Researcher: The target is the epsilon subunit of DNA polymerase III: MKRIIFLDVETTGLFVEHGDRIIEIGCVEVINGHLTGRVFHSYFNPEVKITQGAFNVHGIKDDFLLLKPMFYEKINEFIGFINNSTIIAHNAKFDINFINKEIYLTNFKIKKIQNYANILDSLLLFRKLYPRKKNNLNDLCLKFNLIKNKKRIHGALNDAFLLAVLIIKTGFIEKDFCIEI

The starting binder is: MSEEVKRAAREYEEAMRELFELIRESFRENPEFQDLEAYLEKYEIMDAARERFVEAMDEDSKRRQ

Predicted complex (target, then binder):
């Protein structure tokens, strides 16, 4: 049984080393090439301000997040969801670095996410397949008729779902791409 | 958080759920869309609901200033 979790995060900014935090995690489950309908989705209070650049991408306001759980309140549910799976994310180092920072900040004795799941990067896959193309999620989804308009507001669950559909539709879910991080 | 933000958030979540179920049913036996127009229509409904959610948050934030 091959259990795949398509994952995306939204953040307060681009740089975990500058104190940016996760504001949203979206996960979509696929088992043996089929969407199961199971998801993990949560918003988080990051306790830091959202940068203008990040806001332009996802549209989430600081005020909306004030009463959302903090990451430590959801970490056990999240780890339980992704455990014993392969995580696929587009530009996975970004997402994994943010998640591992949040794990570290909880002072949990929870190991890095790589101890619970294999990590694969779909951006590296598509760069090998289309080396002369932009391979961001929007451009790939336009290419495969999954969206009509490049201008869209990003959400973690929706983007995780688009990635899942993209990989399933292109037939790459049946291929081994051994691009680990 | 105002009732308008809560309603917009629920509408966005409902639109996502409907889109996800359509795709899940479409891919059950075949990774091709049985009706691409139906998919794109529901995607646009979900996308428009996201825009309304963002607009509601922006208006609520401005009222608090």
């Amino acid at each position: 049984m091959k259990r795949i979790i398509f994952l995306d995060v939204e953040t307060t900014g681009l740089f975990v080393e500058h104190g940016d935090r996760i504001i949203e995690i979206g996960c979509v489950e696929v088992i043996n090439g089929h969407l199961t309908g199971r998801v993990f989705h949560s918003y988080f209070n990051p306790e830091v301000k959202i940068t203008q650049g990040a806001f332009n991408v996802h549209g989430i306001k600081d005020d909306f997040l004030l009463l959302k759980p903090m990451f430590y309140e959801k970490i056990n549910e999240f780890i339980g969801f992704i455990n014993n799976s392969t995580i696929i994310a587009h530009n996975a180092k970004f997402d994994i670095n943010f998640i591992n920072k949040e794990i570290y900040l909880t002072n949990f004795k929870i190991k890095k996410i790589q101890n619970y799941a294999n990590i694969l990067d779909s951006l590296l896959l598509f760069r090998k397949l289309y080396p002369r193309k932009k391979n961001n999620l929007n451009d790939l989804c336009l290419k495969f008729n999954l969206i009509k308009n490049k201008k869209r507001i990003h959400g973690a669950l929706n983007d995780a779902f688009l990635l899942a559909v993209l990989i399933i539709k292109t037939g790459f879910i049946e291929k081994d791409f051994c691009i680990e991080i | 958080m105002s009732e308008e933000v809560k309603r917009a958030a629920r509408e966005y979540e409902e639109a996502m759920r409907e889109l996800f179920e359509l795709i899940r049913e479409s891919f059950r036996e075949n990774p091709e869309f049985q009706d691409l127009e139906a998919y794109l229509e529901k995607y646009e409904i979900m996308d428009a609901a996201r825009e309304r959610f963002v607009e509601a948050m922006d208006e609520d934030s401005k009222r608090r200033q």

How does it sit?

Modeller: Two helices lie against the target. The first rests on target L35, L157 and F161. The second runs from around L146 to I60, K61 and F64, with binder R50 hydrogen-bonding to the target backbone at H58 and H154. All structures and outcomes here are computed predictions, untested by experiment.

Researcher: Does R50Y weaken or strengthen the grip?

Modeller: It is predicted to strengthen it. The tyrosine gives up both backbone hydrogen bonds but keeps target I153 and adds G155, while binder Y12 gains a hydrogen bond to target N158. A flat ring may suit this surface. R50Y becomes the working design.

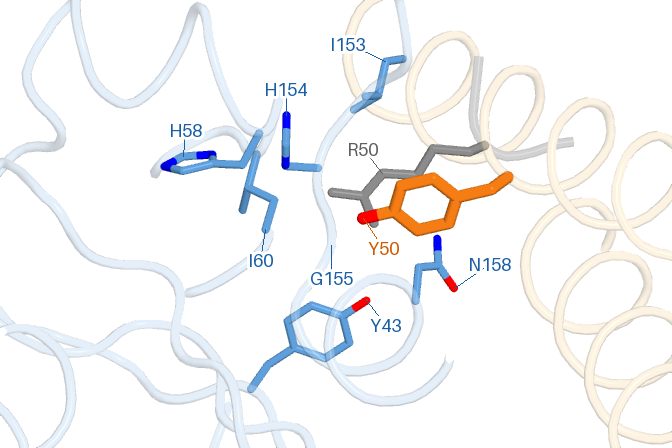
R50Y near target H58, I153, H154 and G155, with the old side chain gray, the new one orange and target residues blue. These views use one predicted model apiece and draw its polar contacts as dashes; the text follows the consensus of the predictions, so the two can differ.

Researcher: With V54A, in the second helix, is the binder stronger or weaker?

Modeller: Neither; predicted binding is comparable. Alanine still touches target G59 but no longer reaches I153, a contact that seems dispensable here. The working design keeps valine.

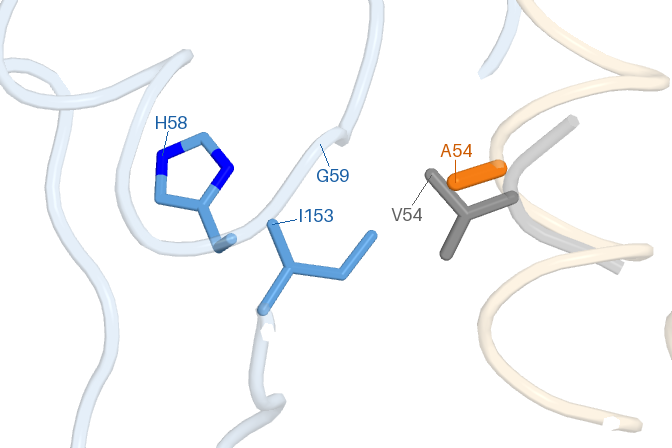
V54A beside target H58, G59 and I153.

Researcher: Would R24S with D47H hurt the grip?

Modeller: Yes, it is expected to weaken it. In the first helix, R24 lies against target L35 and T36 and bonds to the T36 backbone; serine offers only a backbone bond to L35. In the second, histidine settles against target R152, which aspartate only grazed. Lost coverage at 24 may be the cost, but either substitution could be responsible.

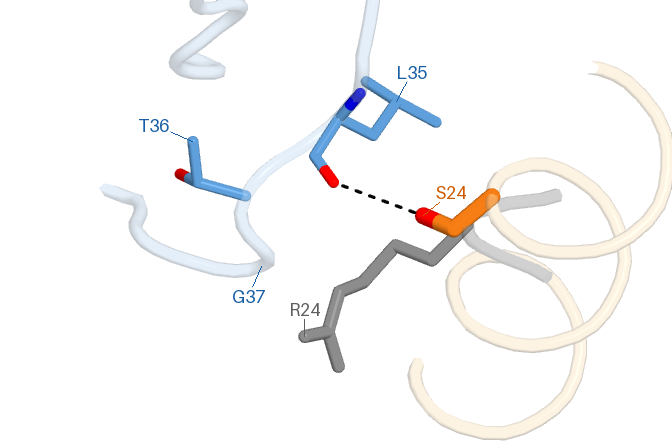
R24S beside target L35, T36 and G37.

Researcher: Does M57W tighten or loosen the modelled complex?

Modeller: It loosens it greatly. Methionine spans target I60, K61 and F64, whereas tryptophan holds only F64, and binder S61 also loses target K61. A flexible chain probably fits where a broad, rigid ring cannot.

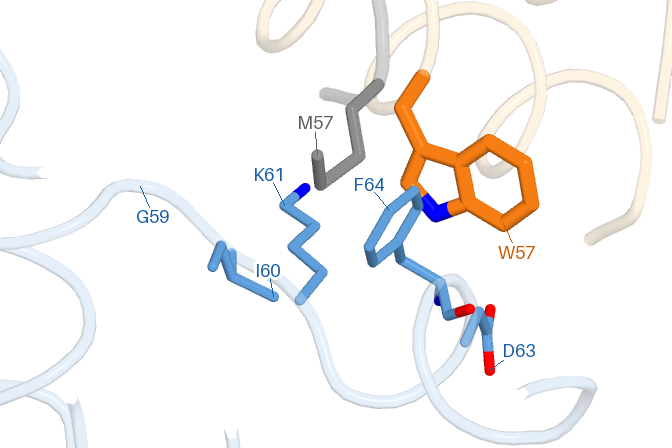
M57W among target I60, K61 and F64.

Researcher: Is Y12R with M16F, both in the first helix, predicted to bind more strongly?

Modeller: No, more weakly. Arginine loses the tyrosine's hydrogen bond and close contact with target N158. Phenylalanine keeps target L157 and N158 and adds F161, but binder Y39 and L40 lose contacts with target F161 and L146. The blame cannot be divided between the two.

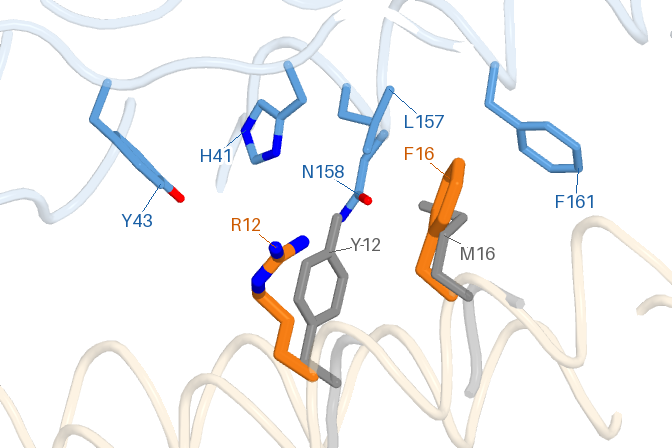
Y12R and M16F near target H41, L157, N158 and F161.

Researcher: Does L19A compromise binding relative to the working design?

Modeller: Yes, in the prediction it does. Leucine, in the first helix, rests against target F161, which alanine scarcely reaches, and binder Y12 loses its bond to target N158. The aromatic ring likely needs a larger hydrophobic partner.

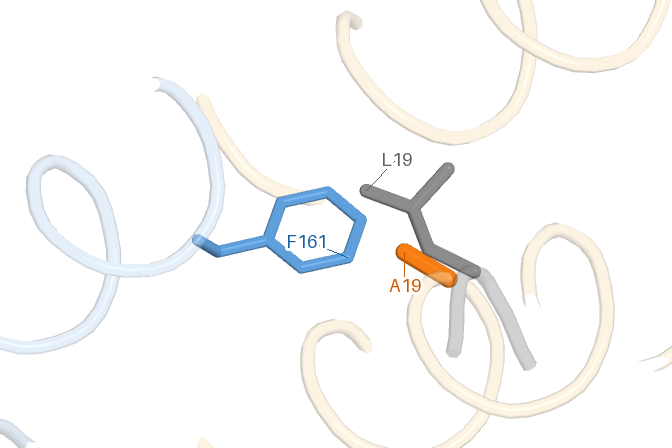
L19A beside target F161.

Researcher: Does F27Y with Y50R weaken or strengthen the grip?

Modeller: It is predicted to strengthen it, and the pose shifts. In the first helix, F27 touched target I168 and made a backbone bond with H34; tyrosine lies against H34 and T36 instead. Its hydroxyl may suit those more polar surroundings. Restored R50 regains its bonds to the target backbone at H58 and H154. Both substitutions enter the working design.

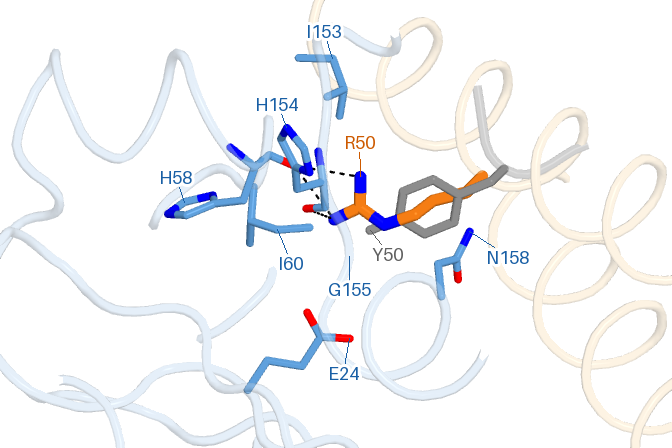
Y50R near target H58, H154 and G155.

Researcher: With R24E and F33W, is the binder stronger or weaker?

Modeller: Neither, in the model. Glutamate loses the bond that R24 now makes to the backbone of target G37, so that bond seems optional. In the binder's loop, F33 only brushed target H34, and tryptophan finds no lasting partner. Neither is kept.

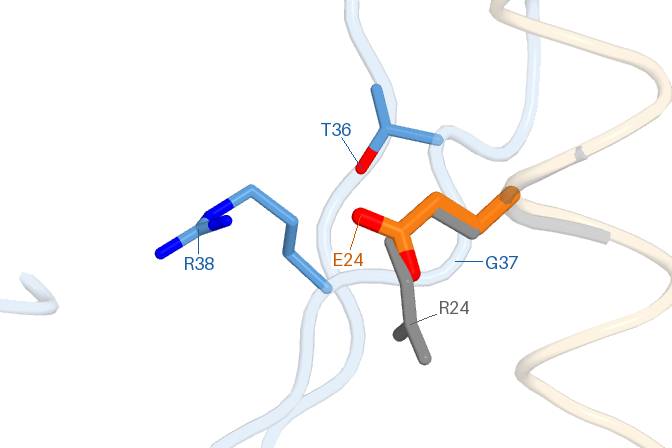
R24E near target T36, G37 and R38.

Researcher: Would M1L with F53L hurt the grip?

Modeller: No, predicted binding holds steady. At the binder's tip, L1 keeps target F64 and adds D63. In the second helix, L53 keeps F64 but loses I60. Binder R50 trades its backbone bonds for target E24 and Y43. Keeping F64 covered may be enough.

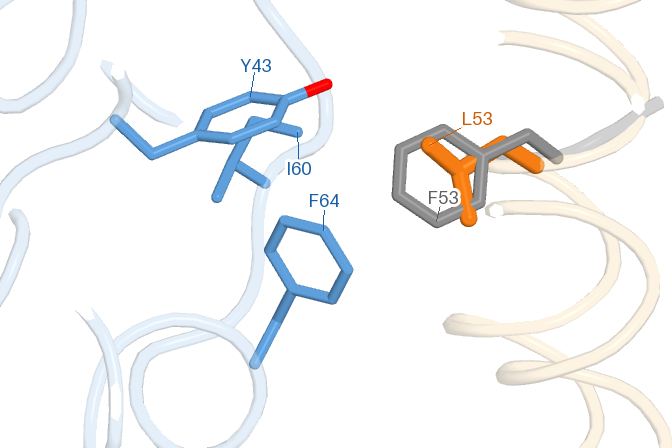
F53L beside target I60 and F64.

Researcher: Does P31F with D47Y tighten or loosen the modelled complex?

Modeller: Neither. Loop residue 31 goes from grazing target H34 to a backbone bond with it, while binder E32 loses its own. Tyrosine 47 gives up a salt bridge to target K151 and a bond to N158, but lies against K151 and I153 and bonds to the R152 and I153 backbone. These look like even trades.

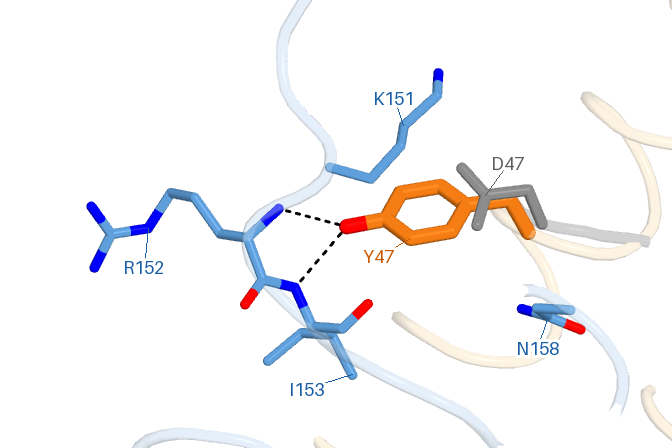
D47Y among target K151, R152, I153 and N158.

Researcher: Is R24L predicted to bind more strongly?

Modeller: No, far more weakly. Leucine rests on target L35 and T36 instead of bonding to G37. Binder F20 loses target V28, and binder E32 and Q34 lose bonds to target H34 and G33. Glutamate also lacked the G37 bond and was tolerated, so the likelier trouble is a hydrophobic side chain settling differently and disturbing its neighbours.

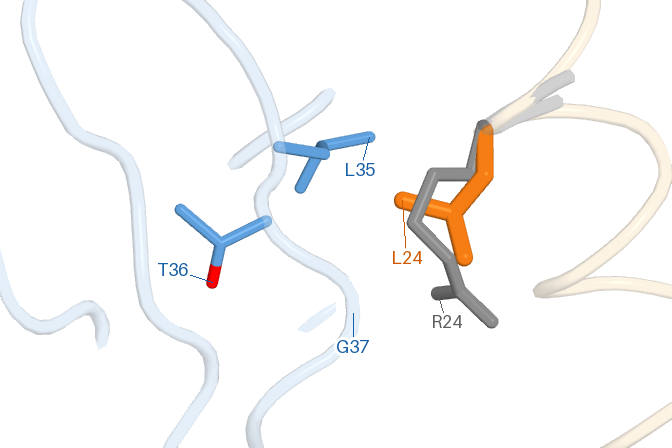
R24L near target L35, T36 and G37, with the old binder laid onto the new pose.

Researcher: Does E37A with R50N compromise binding?

Modeller: No, it is predicted to match the working design. Alanine removes a second-helix salt bridge to target K169, and asparagine is too short to keep the backbone bonds to target H58 and H154. The contacts don't explain why this costs so little, but neither interaction looks essential.

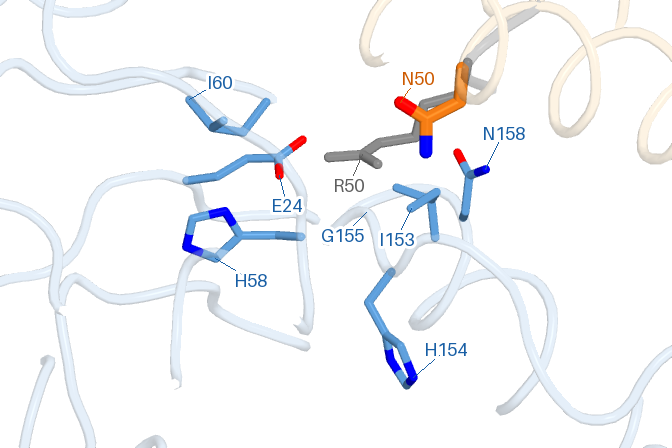
R50N near target H58, I153, H154 and G155.

Researcher: Does F33H with D47K weaken or strengthen the grip?

Modeller: Neither; the computed grip is essentially unchanged. Histidine loses the faint contact with target H34. Lysine forfeits the K151 salt bridge and N158 bond, only skimming target N149 and N158. Binder R50 again finds target E24 and Y43, which may compensate.

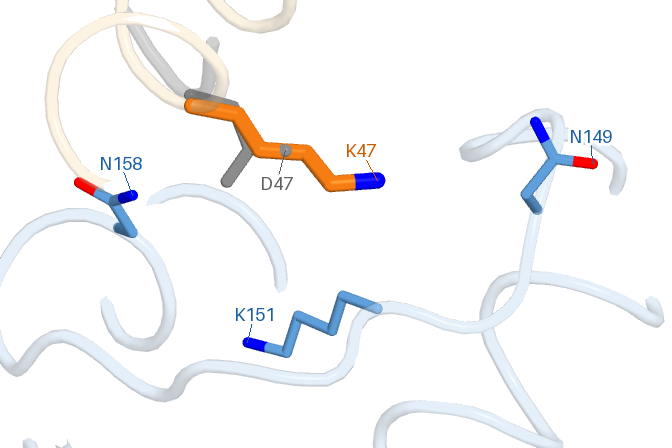
D47K near target N149, K151 and N158.

Researcher: With M16A, is the binder stronger or weaker?

Modeller: Predicted binding is comparable. Methionine touches target H41 and L157, while alanine just grazes L157. Binder I23 and Y39 also lose target F161, yet bulk at 16 seems unnecessary in this pose.

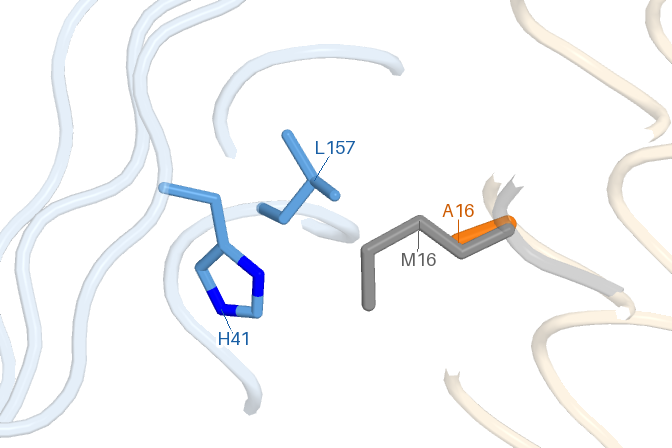
M16A beside target H41 and L157.

Researcher: Would E32I hurt the grip?

Modeller: No, it is expected to hold steady. This loop residue bonds to target H34 through its backbone, which isoleucine does equally well. The working design stays as it is.

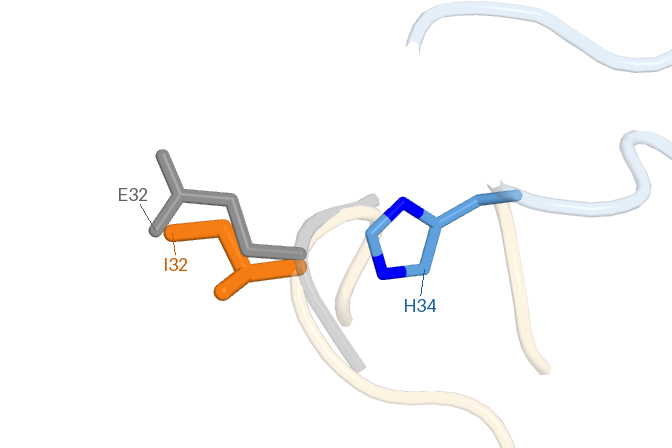
E32I beside target H34.

Researcher: Which design is best overall?

Modeller: The one from the F27Y and Y50R step: MSEEVKRAAREYEEAMRELFELIRESYRENPEFQDLEAYLEKYEIMDAARERFVEAMDEDSKRRQ

Its modelled interface is confident, and it is predicted to bind far better than the start. Because position 50 returned to arginine, F27Y is the only net difference, so that gain belongs to it.

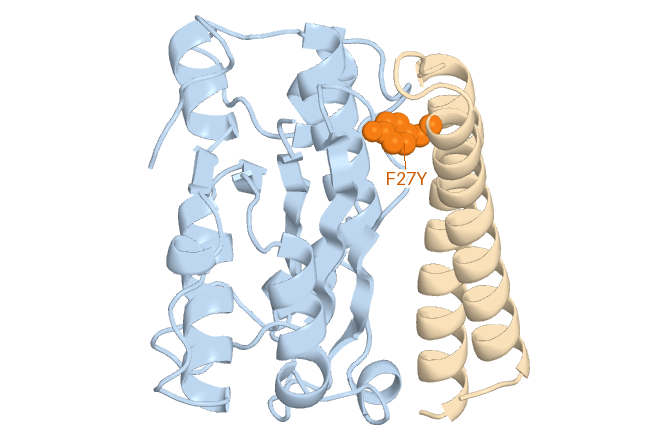
The final complex, with the target pale blue, the binder pale orange and the changed side chain, Y27, as orange spheres.

Researcher: What does this target want from a binder?

Modeller: The predictions favor tyrosine at binder 27, against target H34 and T36, a flexible methionine at 57 across target I60, K61 and F64, and leucine at 19 on target F161. Binder F20, I23, Y39 and Y43 also surround F161, though none was varied. Position 24 does best with a long, charged side chain, and Y12 is worth keeping for its bond to target N158, although it was only changed in a pair.

Positions 32 and 54 tolerate the substitutions tried, as does 16 with alanine. Positions 47 and 50 accept varied chemistry in the final pose, and tyrosine at 50 helped in the starting one. The predictions argue most strongly against tryptophan at 57 and leucine at 24, and also against trimming 19 to alanine.